Interviewer: The target is a DUF4279 domain-containing protein from Planococcaceae: MEQTSFYTYIKLAGNDDFPLNEVTARLQIEPTEAWRVGDKVRPNSPLERFYTCWLYKIGPVKSLDVDDVLVPLYERFHSKVDSINALKEQYDLSVRIVVVIEIENGEKPALTIAPTFSQFASSMGAEIDIDLYAYAYSEVSHD

The starting nanobody, numbered sequentially along its chain, is: QVQLQESGGGLVQAGGSLRLSCAASGNISGFYYLGWYRQAPGKEREFVAAISEDGKPRYADSVKGRFTISRDNAKNTVYLQMNSLKPEDTAVYYCASDELGYWGQGTQVTVSS

Predicted complex (target, then binder):
Amino acid sequence: MEQTSFYTYIKLAGNDDFPLNEVTARLQIEPTEAWRVGDKVRPNSPLERFYTCWLYKIGPVKSLDVDDVLVPLYERFHSKVDSINALKEQYDLSVRIVVVIEIENGEKPALTIAPTFSQFASSMGAEIDIDLYAYAYSEVSHD
Amino acid sequence: QVQLQESGGGLVQAGGSLRLSCAASGNISGFYYLGWYRQAPGKEREFVAAISEDGKPRYADSVKGRFTISRDNAKNTVYLQMNSLKPEDTAVYYCASDELGYWGQGTQVTVSS
Repeated sequence: MEQTSFYTYIKLAGNDDFPLNEVTARLQIEPTEAWRVGDKVRPNSPLERFYTCWLYKIGPVKSLDVDDVLVPLYERFHSKVDSINALKEQYDLSVRIVVVIEIENGEKPALTIAPTFSQFASSMGAEIDIDLYAYAYSEVSHD
Repeated sequence: QVQLQESGGGLVQAGGSLRLSCAASGNISGFYYLGWYRQAPGKEREFVAAISEDGKPRYADSVKGRFTISRDNAKNTVYLQMNSLKPEDTAVYYCASDELGYWGQGTQVTVSS
């Protein structure tokens, strides 16, 4: 039986290309995913990435407590806010925090955004975007 | 699965204008970038324009100043306003999502001199 899960990520993105290695060096954090504008989405497709992106993902975690992903993200990045804001200004980047919630079998999590997390996101001008997916109940076989 | 449907293509005289639309079958507010590619006969498919969820546009040099991309998340639609059209703009125009990893079926734009 599938269980409700979360993942979260912080994304630094730019319309123009920017030096991904400089972001890594200045934050002292390796991205979990990164791409440059013009990279192919797949090896055999002409479709290319529209933008350059540095991204750090926590999870997925099977849980009903969103803090199981939000707290680790905060702990990783709260001391990096000044560096992130400097990068935003230098390269005209956008910063976004995305929380993905995959609800299984009606197991609804509590979703609380603590004031410290709200202040952290706000200090970078980052929206907290919640992508919520509620999946149908799994069938149970009587065999 | 979100589907992309282009419309608004047609035949127009050089110097004229057309507005392309891309309707999505689902909510586009979750797509960070959406954009347009085009392919002229005998040429490779090329980037035209893209727009971020925050409304930041990006354009190919060949269309900058003449084309304007916009998005209306409430209507699940992306638009490409094409002004001052030239014969070299003749192509099939494709709405594209790098997150979905594909593009729509395309709409033909023909610019006659």

Designer: Every structure and binding effect discussed here is a computed prediction, not a measurement.

Interviewer: We are deciding which designs to keep, so should the nanobody with G35→V/R58→G bind worse than the starting design?

Designer: Yes, it is predicted to bind worse. The binder's G35, in CDR1, only grazes target F50, while R58, in CDR2, lies against target N15 and hydrogen-bonds to the backbone of F50. Glycine gives up that side chain, and valine may crowd F50. No reliable bound structure emerges, and either swap could be responsible.

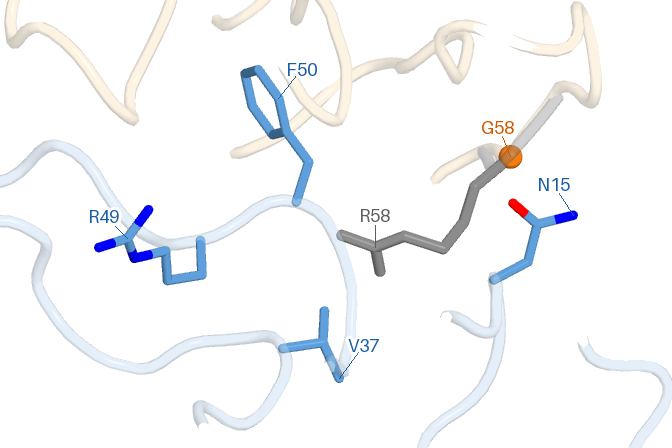
R58→G is overlaid on the earlier pose near target N15, R49 and F50, with the old side chain gray, the new one orange and target residues blue. Only one of the repeated predictions is pictured each time, with dashes for its possible hydrogen bonds; the discussion ignores those that don't recur across predictions.

Interviewer: Would L100→E/G101→V in CDR3 compromise the binder's hold?

Designer: Yes, the predicted hold weakens. The binder's L100 has little contact with target R42, but G101 hydrogen-bonds to it through the backbone. Glutamate might seem a good partner for arginine, yet this candidate's placement is uncertain. Possibly the loop needs glycine's freedom to make that bond.

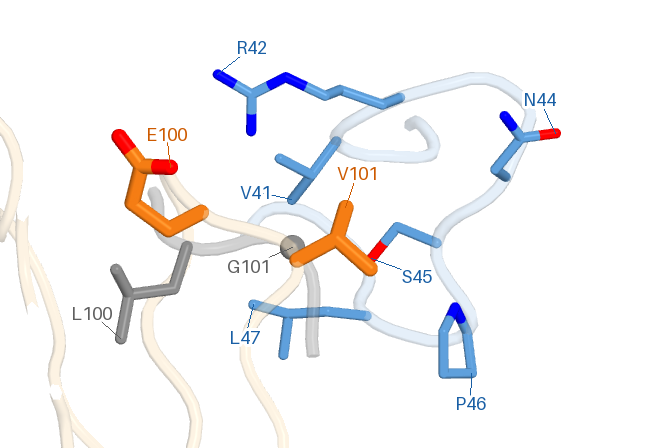
L100→E/G101→V is shown beside target V41, R42, P46 and L47.

Interviewer: Is binding worse or better with R58→E alone?

Designer: Far worse, by prediction. Arginine's contacts with target N15 and F50 give way to no dependable pose. The swap reverses the charge near target D16, so repulsion is a plausible cause.

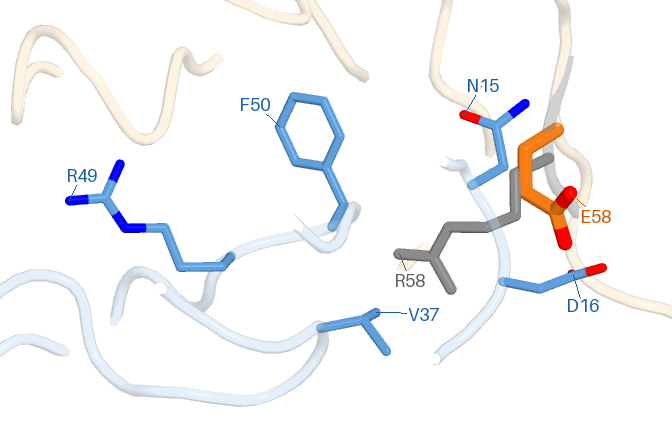
R58→E is shown with target N15, D16 and F50.

Interviewer: How would G35→H/A50→V/A96→L/D98→N change engagement with the target?

Designer: It is expected to weaken engagement greatly. All these binder positions adjoin target F50: G35 and A96 brush it, A50 rests on it, and D98 in CDR3 hydrogen-bonds to its backbone while contacting R49. Added bulk may overfill that space, and asparagine removes a charge. With no credible complex, I cannot separate those effects.

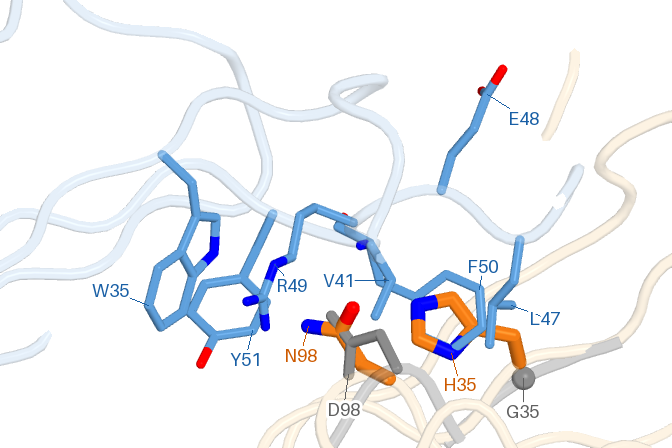
D98→N and G35→H are overlaid on the earlier pose around target L47, R49, F50 and Y51.

Interviewer: Rate Y32→F/A50→K as positive, negative or null for affinity.

Designer: Strongly positive, the prediction says. In CDR1, Y32 lies against target K11, A13 and Y51. Without the hydroxyl, F32 leaves K11, keeps A13 and Y51, and adds G14, N15 and S94. In CDR2, K50 retains alanine's contact with target F50 and also hydrogen-bonds to its backbone.

Elsewhere, the binder's Y37 gains a hydrogen bond to the backbone of target P46, while R58 loses its bond to F50. A better-seated ring and lysine's long polar reach could both help, though neither is isolated. This candidate becomes the current lead.

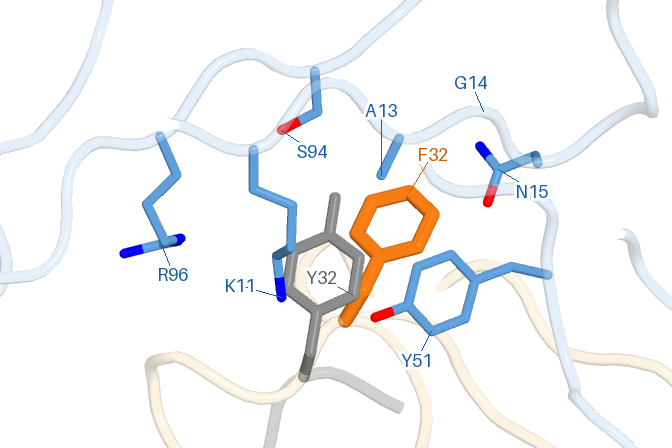
Y32→F is shown among target K11, A13, G14, N15, Y51 and S94.

Interviewer: Should S29→Q/D98→F/E99→Q/G101→W bind worse than the current lead?

Designer: Yes, far worse in the prediction, and it has no trustworthy pose. The binder's S29 is only loosely near target R96 and D129, but the CDR3 residues do more. D98 hydrogen-bonds to target R49 and F50, E99 forms a salt bridge with K11 and a hydrogen bond with Y51, and G101 bonds to R42. Removing the charges and inserting large rings probably disrupts this polar network.

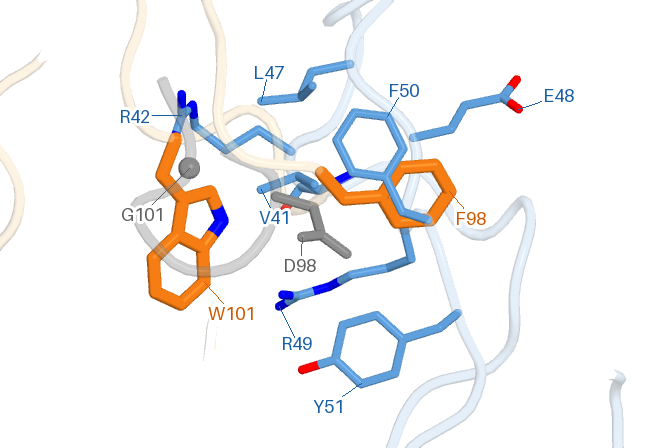
D98→F and G101→W are overlaid on the earlier pose near target R42, R49, F50 and Y51.

Interviewer: Would K56→G compromise the hold?

Designer: Yes, severely, as modelled. The binder's K56, in CDR2, leans on target N15, and with glycine the docking becomes uncertain. Having no side chain there may cost that contact or leave the loop too flexible.

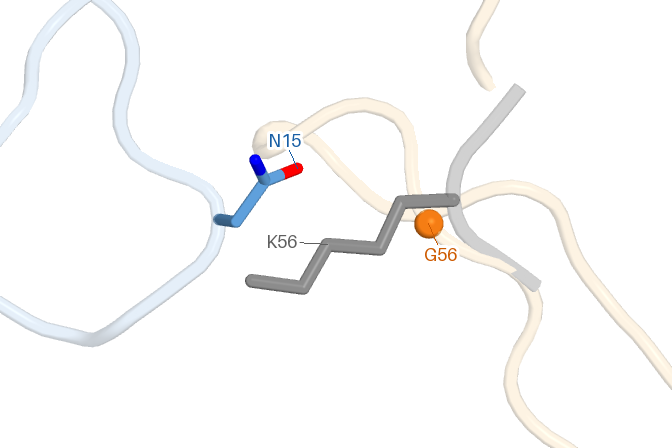
K56→G is overlaid on the earlier pose beside target N15.

Interviewer: Is binding worse or better with G30→V?

Designer: It is predicted to be better. In CDR1, G30 uses its backbone to hydrogen-bond to target K11 and D129. Valine keeps the K11 bond and settles against target V98 and D129, while the binder's S29 picks up a hydrogen bond to D129. The small branched side chain seems to fill available space on the target's strands. G30→V joins the current lead.

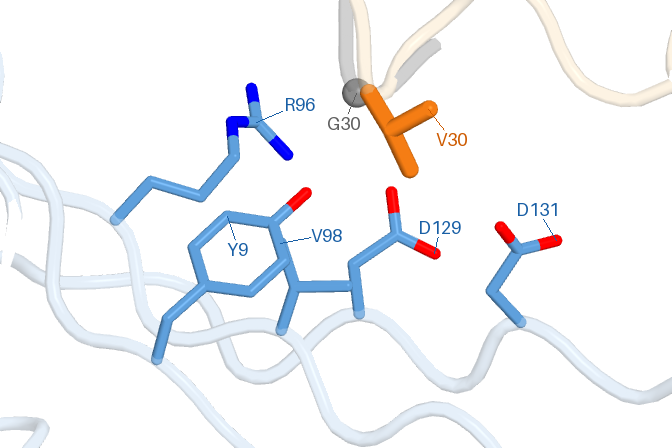
G30→V is shown against target Y9, V98, D129 and D131.

Interviewer: How would K56→S change engagement?

Designer: It leaves predicted engagement about unchanged. Lysine rests against target N15, whereas serine hydrogen-bonds to it. Taken with the glycine result, this suggests that the position needs a side chain but not a positive charge. The current lead keeps K56.

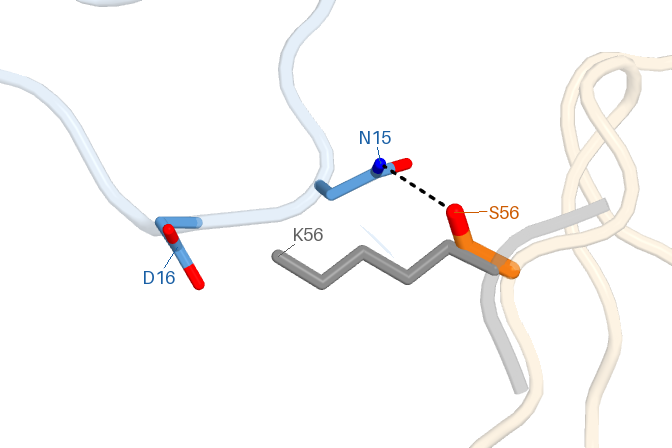
K56→S is shown with target N15 and D16.

Interviewer: Rate S29→N/F32→S for affinity.

Designer: Strongly negative, according to the prediction. The binder's S29 bonds to target D129, and F32 covers the patch formed by A13, G14, N15, Y51 and S94. The candidate finds no convincing placement. Serine cannot fill a ring's space, which is my main suspicion, although asparagine may also disturb the D129 bond.

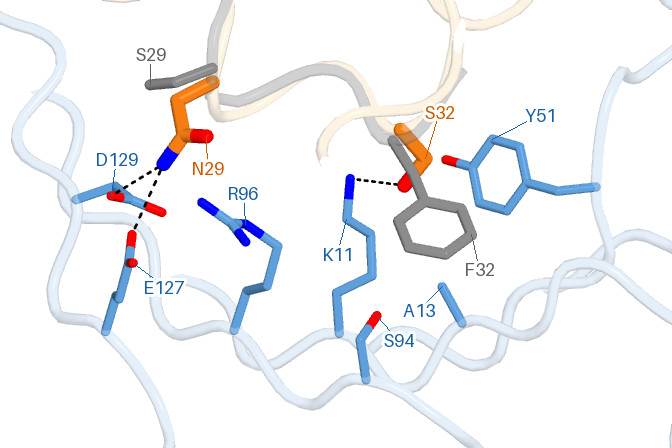
F32→S and S29→N are shown near target A13, Y51, S94 and D129.

Interviewer: Should V30→I/D54→A bind worse than the current lead?

Designer: Yes, it is expected to bind far worse, and its bound position is unresolved. Isoleucine adds a carbon where V30 already meets target V98 and D129. Alanine removes a charged CDR2 side chain at the fringe of target N15. Crowding or altered loop shape could each explain it.

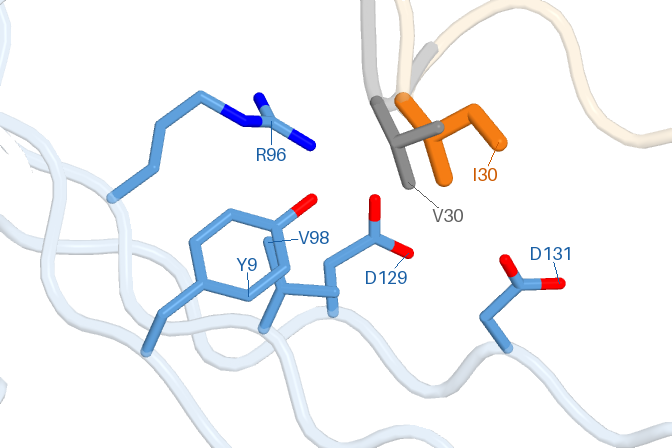
V30→I is shown beside target V98, D129 and D131.

Interviewer: Would D54→F on its own compromise the hold?

Designer: Yes, the computed hold is much weaker, with no reliable pose. The binder's D54 scarcely meets target N15, so its contacts don't explain so large a loss. Both candidates with a nonpolar residue here fare badly, which hints that aspartate supports the CDR2 turn or suits its polar surroundings.

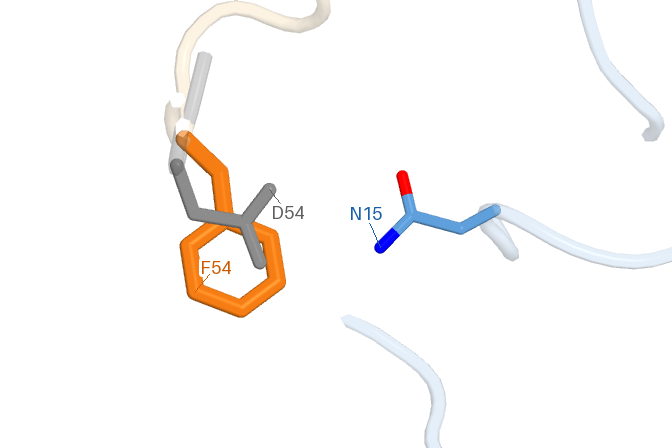
D54→F is overlaid on the earlier pose next to target N15.

Interviewer: Is binding worse or better with S29→F/F32→Y/K50→A/E53→I?

Designer: Far worse, as predicted, though this candidate does have a pose to inspect. The binder's F29 loses serine's bond to target D129 and only skims D131 and Y133. Y32 shifts toward K11 and R96, leaving G14, N15 and S94. A50 still touches target F50 but lacks lysine's hydrogen bond, and I53 contacts R96 without glutamate's salt bridge.

The binder also loses the bond from V30 to target K11 and the salt bridge from R58 to D16. Trading polar partnerships for simple contact appears costly, but no single swap can take the blame.

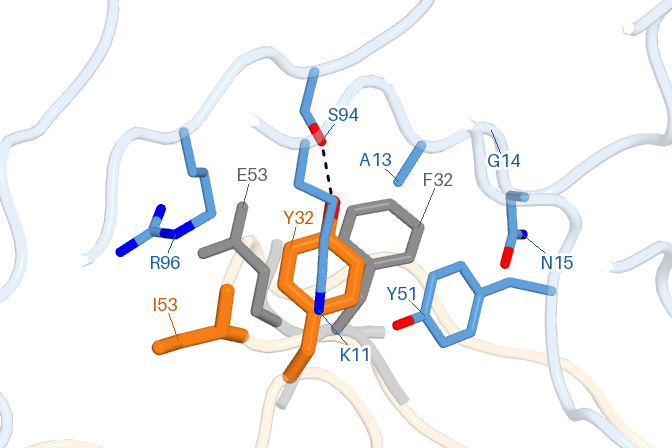
F32→Y and E53→I are shown with target K11, A13, N15, Y51, S94 and R96.

Interviewer: How would V30→S change engagement?

Designer: Predicted engagement stays about the same. Serine keeps the backbone bond to target K11 and replaces valine's contacts with V98 and D129 by a hydrogen bond to D131. The binder's N27 and S29 lose their bonds to D129. The gains and losses seem to balance, so a small side chain of either character can serve. V30 stays in the current lead.

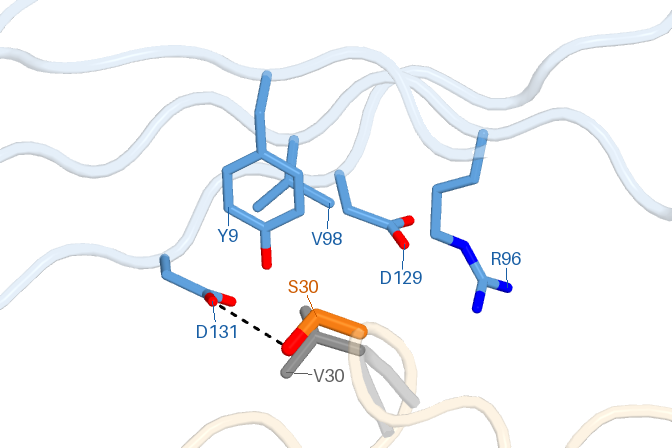
V30→S is shown beside target V98, D129 and D131.

Interviewer: Rate S52→L for affinity.

Designer: Strongly negative, in the prediction. The binder's S52, in CDR2, hydrogen-bonds to target N15. Leucine cannot make that side-chain bond and needs more room, which may be why no well-defined complex results.

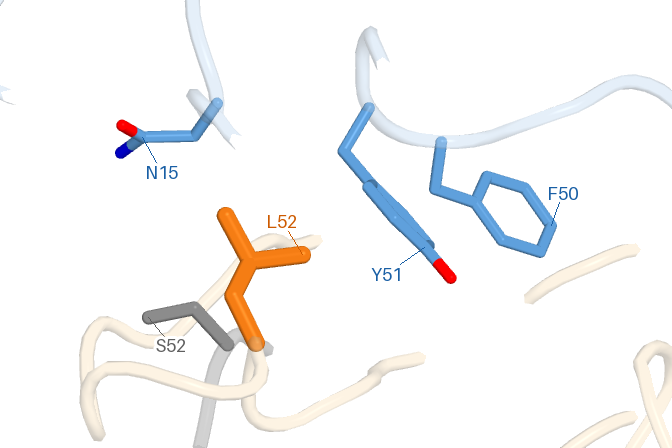
S52→L is shown near target N15, F50 and Y51.

Interviewer: Should Y33→M/K56→S/R58→K/Y102→T bind worse than the current lead?

Designer: No, it is predicted to bind better. In CDR1, M33 keeps tyrosine's contacts with target N15, F50 and Y51 but drops its hydrogen bond to N15. The binder's S56 and D54 now bond to N15, and E53 gains a bond to target S94. K58 gives up arginine's salt bridge with D16 and has no steady partner, while T102, like the tyrosine before it, hardly reaches target L47.

Flexible methionine may let CDR2 settle around N15. K56→S alone makes little difference, so the gain probably involves the other swaps or their combination. This candidate becomes the current lead.

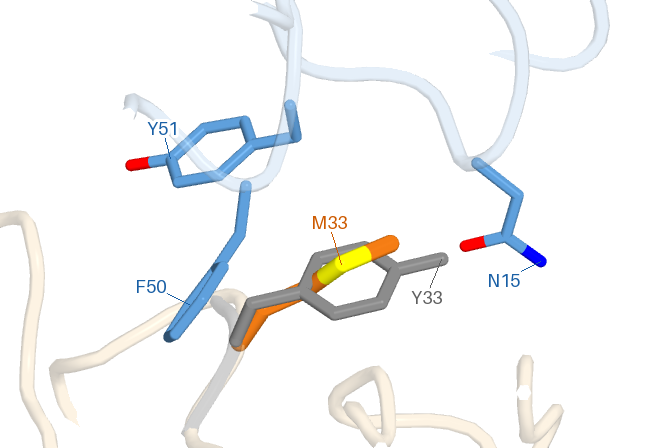
Y33→M is shown against target N15, F50 and Y51.

Interviewer: Which design comes out best overall?

Designer: That one, which is predicted to bind far better than the start and has a confidently modelled interface. It carries G30→V/Y32→F/Y33→M/A50→K/K56→S/R58→K/Y102→T: QVQLQESGGGLVQAGGSLRLSCAASGNISVFFMLGWYRQAPGKEREFVAKISEDGSPKYADSVKGRFTISRDNAKNTVYLQMNSLKPEDTAVYYCASDELGTWGQGTQVTVSS

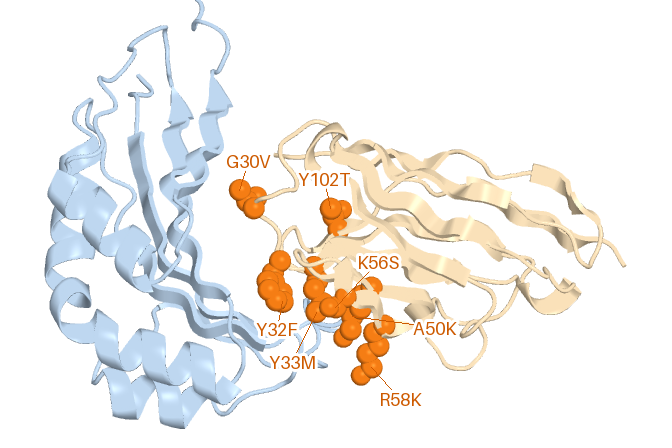
The whole final complex is shown with the target pale blue, the binder pale orange and the side chains that differ from the start as orange spheres.

Interviewer: What does this target want from a binder?

Designer: The predictions favor enclosing the target's loop from P46 to Y51. The binder's M33, Y37, F47, K50 and D98 surround target F50, with K50 and D98 also bonding to its backbone, while framework W103 covers P46 and L47. Beside that loop, they favor phenylalanine at binder position 32, over target A13 and Y51.

They also favor small polar side chains around target N15, supplied by S52, D54 and S56, and acidic partners for the target's positive charges: E53 for R96 and E99 for K11. On the strands, S29 bonds to target D129, and position 30 suits valine or serine. G101 provides the backbone bond to target R42.

The predictions disfavor large hydrophobic residues at binder positions 52 and 54, glycine at 56 and glutamate at 58. Added bulk at 35, 96, 98 or 101 and loss of the ring at 32 also look risky, though that evidence comes only from combined swaps.